User: Which surface of the target, a bacterial D-aminoacyl-tRNA deacylase, does this minibinder cover?

Target sequence: MKALLQKVNDASVAINGRVYSRIGRGLLVFLCVVRGDTVEDVNYLCKKIPVLRVFDDPSGRMNLSIKEIGGELLVVSQFTLAARLGKGKRLSFDNAESSGKAREMYKLFTNRLTGEGLPVSTGIFGEYMEISLTNAGPVTILVDSREKKPQQQNHKTQTGDLRSSG

Starting binder: DELSREVDRMLEEQRRITEEFRDRSREAYETLRRIVRHMERRFAIAKEGARDDERIRAEMRELLRDNARNFRELVEKYRRELAQ

Structure prediction before any mutation:
Amino acid sequence: MKALLQKVNDASVAINGRVYSRIGRGLLVFLCVVRGDTVEDVNYLCKKIPVLRVFDDPSGRMNLSIKEIGGELLVVSQFTLAARLGKGKRLSFDNAESSGKAREMYKLFTNRLTGEGLPVSTGIFGEYMEISLTNAGPVTILVDSREKKPQQQNHKTQTGDLRSSG
Amino acid sequence: DELSREVDRMLEEQRRITEEFRDRSREAYETLRRIVRHMERRFAIAKEGARDDERIRAEMRELLRDNARNFRELVEKYRRELAQ
Repeated sequence: MKALLQKVNDASVAINGRVYSRIGRGLLVFLCVVRGDTVEDVNYLCKKIPVLRVFDDPSGRMNLSIKEIGGELLVVSQFTLAARLGKGKRLSFDNAESSGKAREMYKLFTNRLTGEGLPVSTGIFGEYMEISLTNAGPVTILVDSREKKPQQQNHKTQTGDLRSSG
Repeated sequence: DELSREVDRMLEEQRRITEEFRDRSREAYETLRRIVRHMERRFAIAKEGARDDERIRAEMRELLRDNARNFRELVEKYRRELAQ
């Protein structure tokens, strides 16, 4: 499951020229359900996103999570994150989950993310949507549940850096 | 209409429940209060669209059910934490 995160001062979804949903300071989340995604992939992302340190502290360092700043989430379905380039001019989306299953996983994701105590807004799954945002930084991060591996070694402590590199 | 009244009743109840935490847990109170205010804004937008768009009305009804469940689950979590 792929989530493209953008740190925003504001974001909104418009449908048929009318604002459908809006947030202030927080994260815009483009969610792509990948073929074979399960509840485990949802749980992984819903545990990671609330605690990611991408917001500035008083010193200007990215040390604060969306929870710590009291931020809002706007979650938008985006199957095109599964795009693959080939030799031709055409994009392939074969890795994207089917619409029915993707809708179910998207729903589960948004509900579980709300269960973390965060304000969550959404678009409408499968609709044409116009997205407006102010990316503040800019900060854009791709999180992929298929790259989830437990940290089993702390040999990186010789770098002395448990801080995020941002 | 009846959907809008259901939304208003739910949000009023959620505001009342949130007040139970004011003097018991600052974290629970601020989190629940922020969620209720967020949902009030979401439903205000949805009500406007639902007047002339059946799809937005269907999304609003689904949002009502999901918000009721998600808020209840979150409240139960905080109640368990406070009972320890």

Model: The binder's second and third helices cover the target's strand residues R18 to I23, E72 and V120 to T122, the adjoining loops, and a helix bearing K107, N111 and T114. Every structure and binding verdict here comes from computation, not experiment. Each trial is compared with the reference, the best design so far.

User: The first trial is R55L, in the binder's third helix. R55 forms a salt bridge with the target's E127. What happens?

Model: Predicted affinity increases, and this becomes the reference. L55 rests against the target's I124 and E127. The salt bridge appears dispensable, and a shorter side chain may fit this loop better.

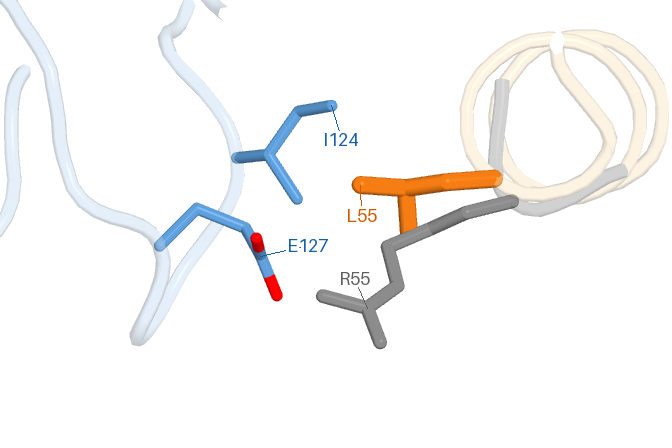
R55L beside target I124 and E127, with the old side chain gray, the new one orange and target residues blue. Here and below, any dashes link polar atoms that lie close in one sampled model; only those that persist from model to model count as bonds in the text.

User: Next door, I56 touches the target's Y20. What about I56V?

Model: Predicted affinity holds steady, so the reference stays. Valine still reaches Y20, suggesting the extra carbon contributes little.

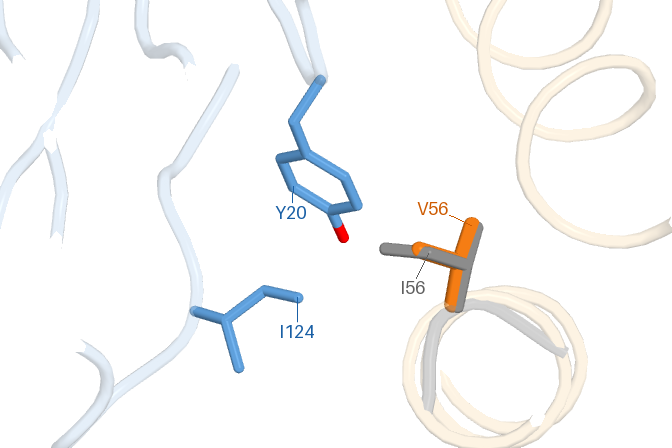
I56V with target Y20 and I124.

User: And A46L/L63T, in the second and third helices? Neither original residue keeps contact with the target.

Model: The pair is predicted to strengthen binding, and both substitutions join the reference. L46 meets the target's Y20, which I56 releases, while T63 stays off the interface. Leucine against an aromatic ring is a plausible gain, but the two effects cannot be separated.

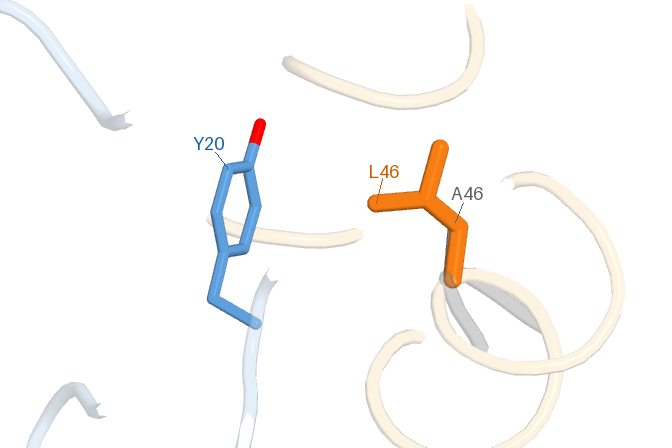
A46L with target Y20.

User: R41, in the second helix, forms a salt bridge with the target's E72. How does R41K fare?

Model: There is no appreciable change in predicted affinity, and R41 stays. Lysine keeps the bridge, so either positive side chain seems to serve.

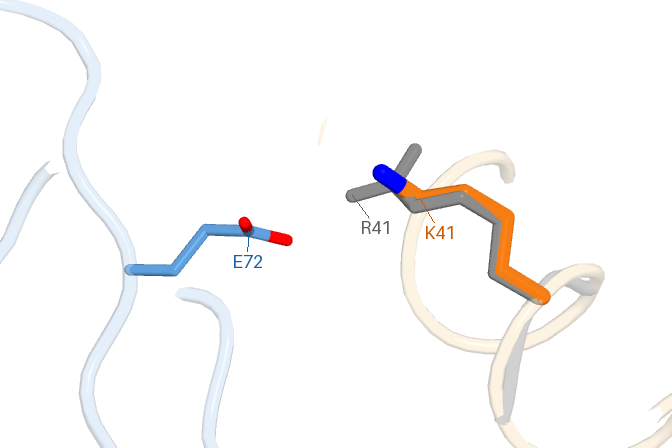
R41K with target E72.

User: What about H38L/M39L? H38 hydrogen-bonds to the target's E72, S121 and V120 backbone and touches P119; M39 only grazes V120.

Model: Predicted affinity decreases sharply. L38 lies against P119 and V120 but cannot form histidine's hydrogen bonds, and L39 makes no lasting contact. Those lost bonds are the likelier cause, though neither substitution is tested alone.

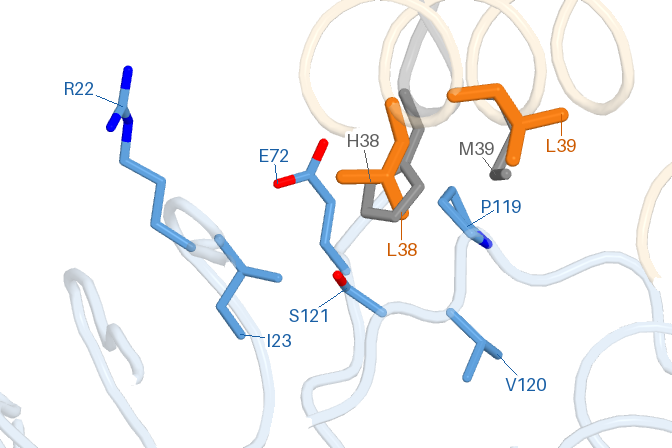
H38L/M39L with target residues including E72, P119, V120 and S121.

User: A turn earlier, R34 lies against the target's G70. What does R34V do?

Model: It is predicted to weaken binding. V34 touches the target's P119 instead, and the binder's H38 sits less snugly against E72. Arginine's reach may help seat this part of the helix.

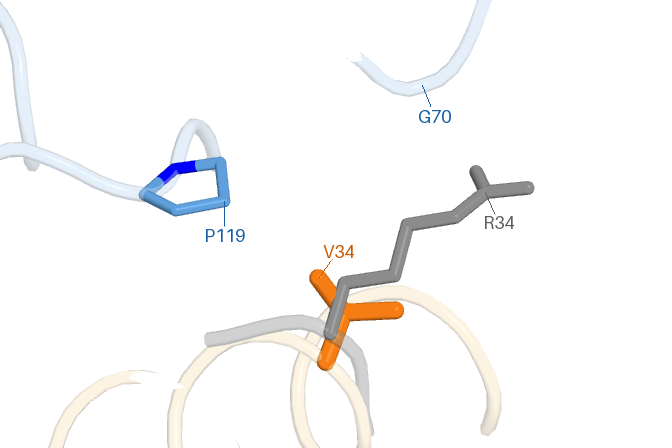
R34V with target G70 and P119.

User: R42 touches the target's S121 and hydrogen-bonds to T122 and the V120 backbone. And R42L?

Model: A large decrease in predicted affinity follows. L42 touches only the target's S21. This strand probably needs a long hydrogen-bond donor, and leucine offers neither the reach nor the donor.

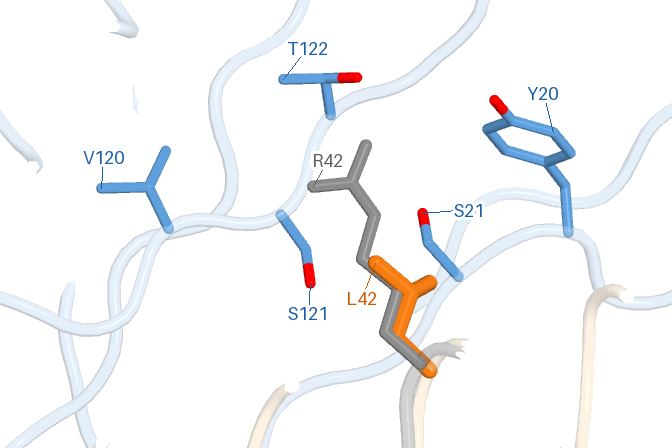
R42L with target S21, V120, S121 and T122.

User: Next is I35V/I45E, both in the second helix. I35 nestles against the target's G117, L118 and P119, and I45 against V19 and Y20.

Model: Together they are predicted to weaken binding greatly. V35 retains only G117, while E45 merely brushes Y20, S21 and R22. Both give up nonpolar contact, so either or both could be responsible.

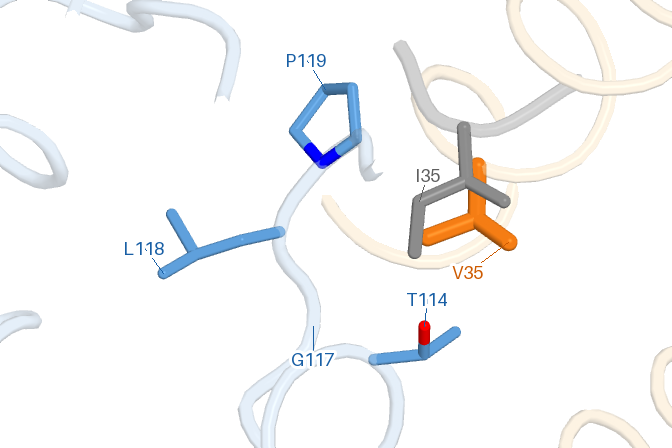
I35V with target G117, L118 and P119.

User: In the third helix, E62 forms a salt bridge with the target's K107. What about E62D?

Model: Predicted affinity is essentially unchanged, and E62 stays. The shorter aspartate loses contact, perhaps tolerably because the binder's D66 still pairs with K107.

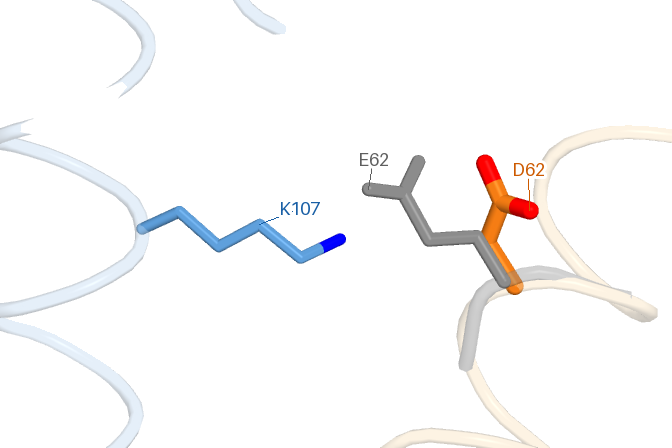
E62D with target K107.

User: How about R41M/L55E? R41 pairs with the target's E72, and L55 rests on I124 and E127.

Model: Predicted affinity decreases steeply. M41 leaves the target, and E55 brings a negative charge near E127. A lost bridge and like-charge repulsion are both candidates, which this trial cannot separate.

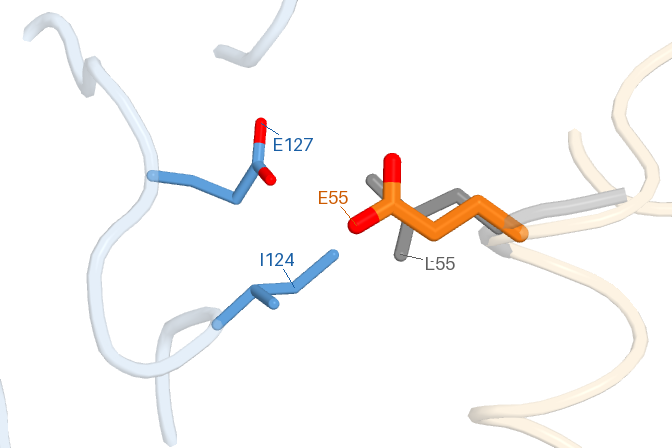
L55E with target I124 and E127.

User: And L55N/D66G? That replaces the same leucine and the aspartate paired with the target's K107.

Model: This combination is predicted to weaken binding substantially. N55 only skims I124 and E127, and G66 loses the bridge. Glycine also tends to destabilize helices, though the blame cannot be assigned to one substitution.

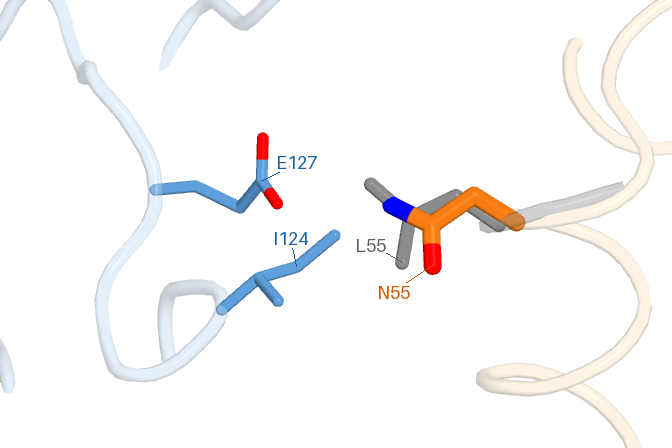
L55N with target I124 and E127.

User: T31, in the second helix, touches the target's G117. What does T31V change?

Model: Little, by the prediction, so T31 remains. The similarly shaped valine keeps that contact, suggesting threonine's hydroxyl is unnecessary.

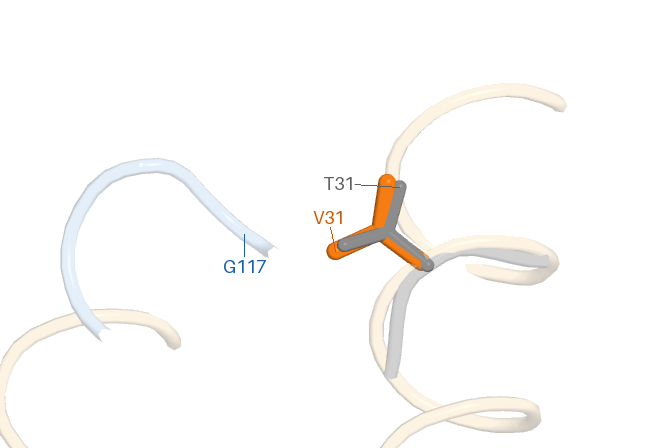
T31V with target G117.

User: What about R42K/L74I? R42 hydrogen-bonds to the target's V120 and T122, and L74, in the third helix, touches G117.

Model: Predicted affinity decreases markedly. K42 loses the hydrogen bonds and just grazes V120 and S121, while I74 shifts to the target's T114 and G115. Alongside R42L, this suggests arginine's branched tip matters beyond its charge, although L74I may contribute.

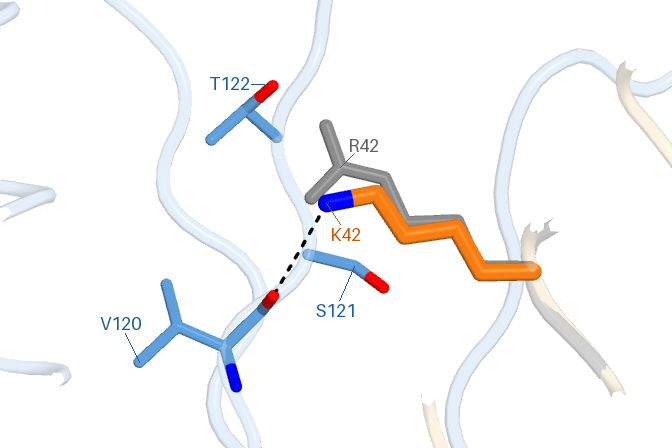
R42K with target V120, S121 and T122.

User: Then I35N, at the isoleucine lying against the target's G117 to P119?

Model: The substitution is predicted to weaken binding. N35 hydrogen-bonds to the G117 backbone but loses contact with L118 and P119. The polar bond apparently cannot replace that nonpolar fit.

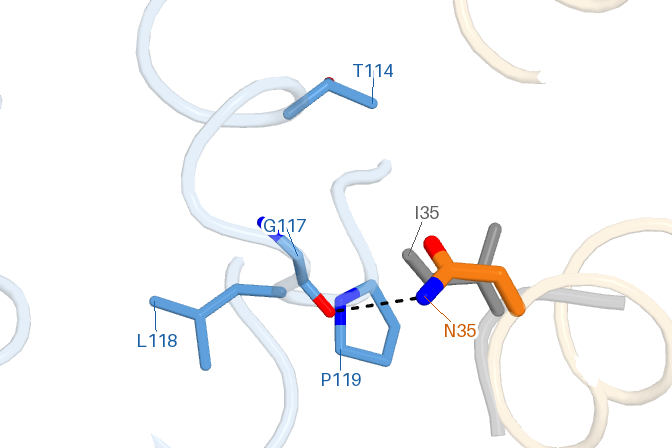
I35N with target G117, L118 and P119.

User: R61E/N70Q changes the third helix. R61 has no regular target contact; N70 hydrogen-bonds to the target's N111 and touches T114.

Model: Predicted affinity decreases. Q70 keeps the hydrogen bond and the T114 contact, fitting less closely against N111, and E61 stays off the target. These small differences do not clearly explain the result.

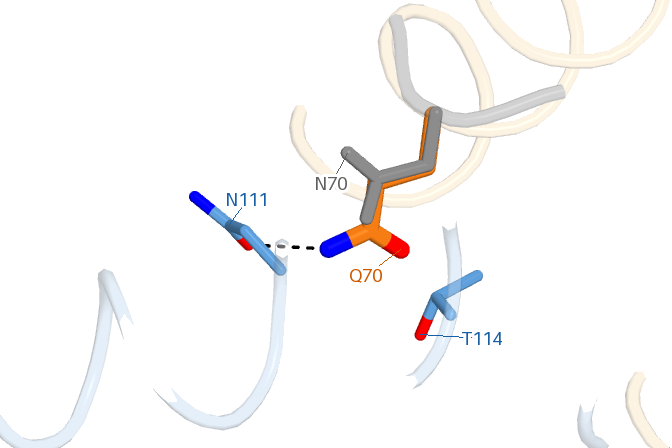
N70Q with target N111 and T114.

User: L46 lies against the target's Y20. How does L46Y fare?

Model: It is predicted to weaken binding by a wide margin. Y46 makes no sustained contact, and the binder's I45 also loses Y20. Tyrosine is probably too bulky here and disturbs its neighbors.

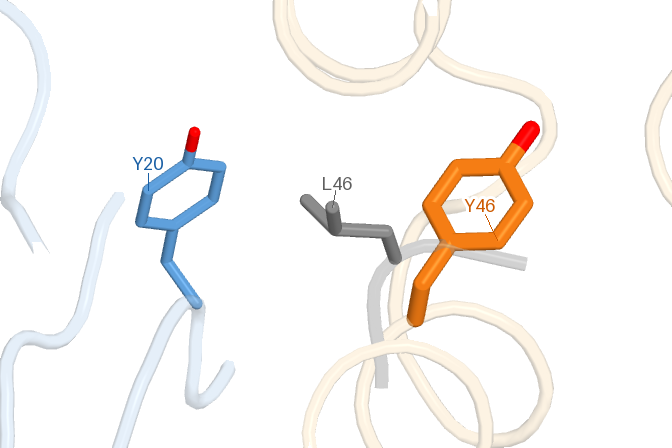
L46Y with target Y20.

User: What about L55E alone, replacing the leucine on the target's I124 and E127?

Model: Predicted affinity stays about level, and L55 is retained. E55 lies against E127 despite their like charges, so this position need not be nonpolar. That points to R41M, alone or in combination, for the earlier R41M/L55E loss, and more tentatively to D66G in L55N/D66G.

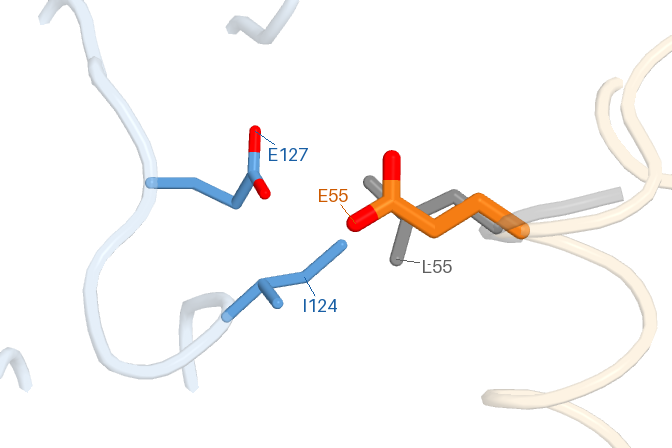
L55E with target I124 and E127.

User: And I35R, again at the isoleucine touching the target's G117, L118 and P119?

Model: The predicted decrease in affinity is large. R35 abandons that loop and only brushes the target's T114, while the binder's N70 loses its hydrogen bond to N111. A long, charged side chain seems to fit this nonpolar patch poorly.

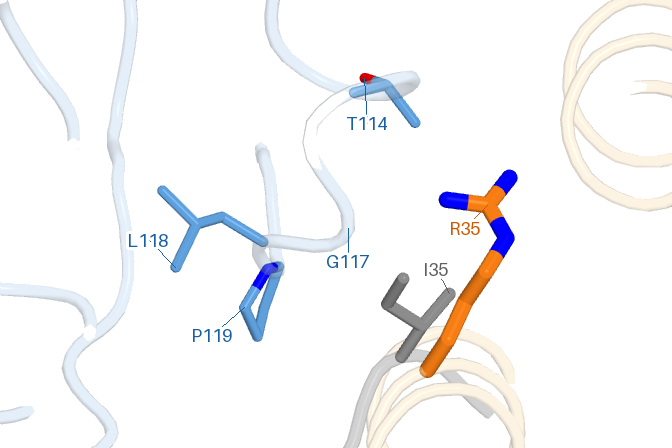
I35R with target T114, G117, L118 and P119.

User: Which design comes out best?

Model: The one carrying A46L/R55L/L63T, with a confidently modelled interface and much higher predicted affinity than the start.

Final binder: DELSREVDRMLEEQRRITEEFRDRSREAYETLRRIVRHMERRFAILKEGARDDELIRAEMRETLRDNARNFRELVEKYRRELAQ

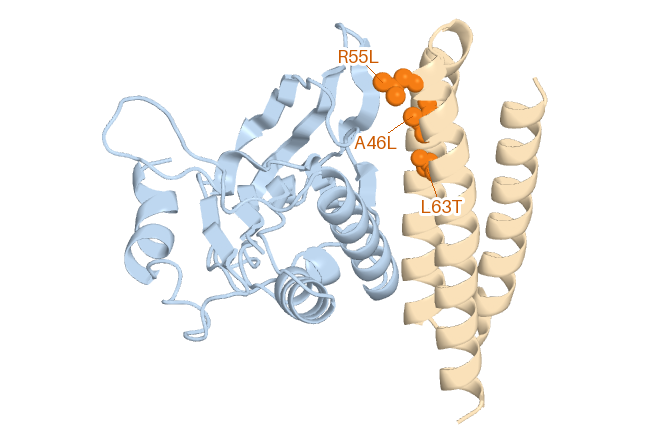
The final complex, with the target pale blue, the binder pale orange and side chains that differ from the start as orange spheres.

User: What does this target want from a binder?

Model: The predictions favor hydrogen-bonding side chains along the target's V120 to T122 strand: binder R42 and probably H38, with a positive residue at 41 facing target E72. On either side they favor moderate-sized nonpolar residues: binder I35 on the target's G117 to P119 loop, and L46, probably with I45, at Y20. Binder R34 is preferred to valine, and keeping D66 opposite target K107 and N70 opposite N111 looks prudent, though that evidence comes from paired substitutions.

Binder positions 31, 56 and 62 tolerate conservative changes, and 55 does better with leucine or glutamate than arginine. The predictions argue against asparagine or arginine at 35, a bulky ring at 46, and trading the hydrogen bonds at 38 or 42 for nonpolar contact.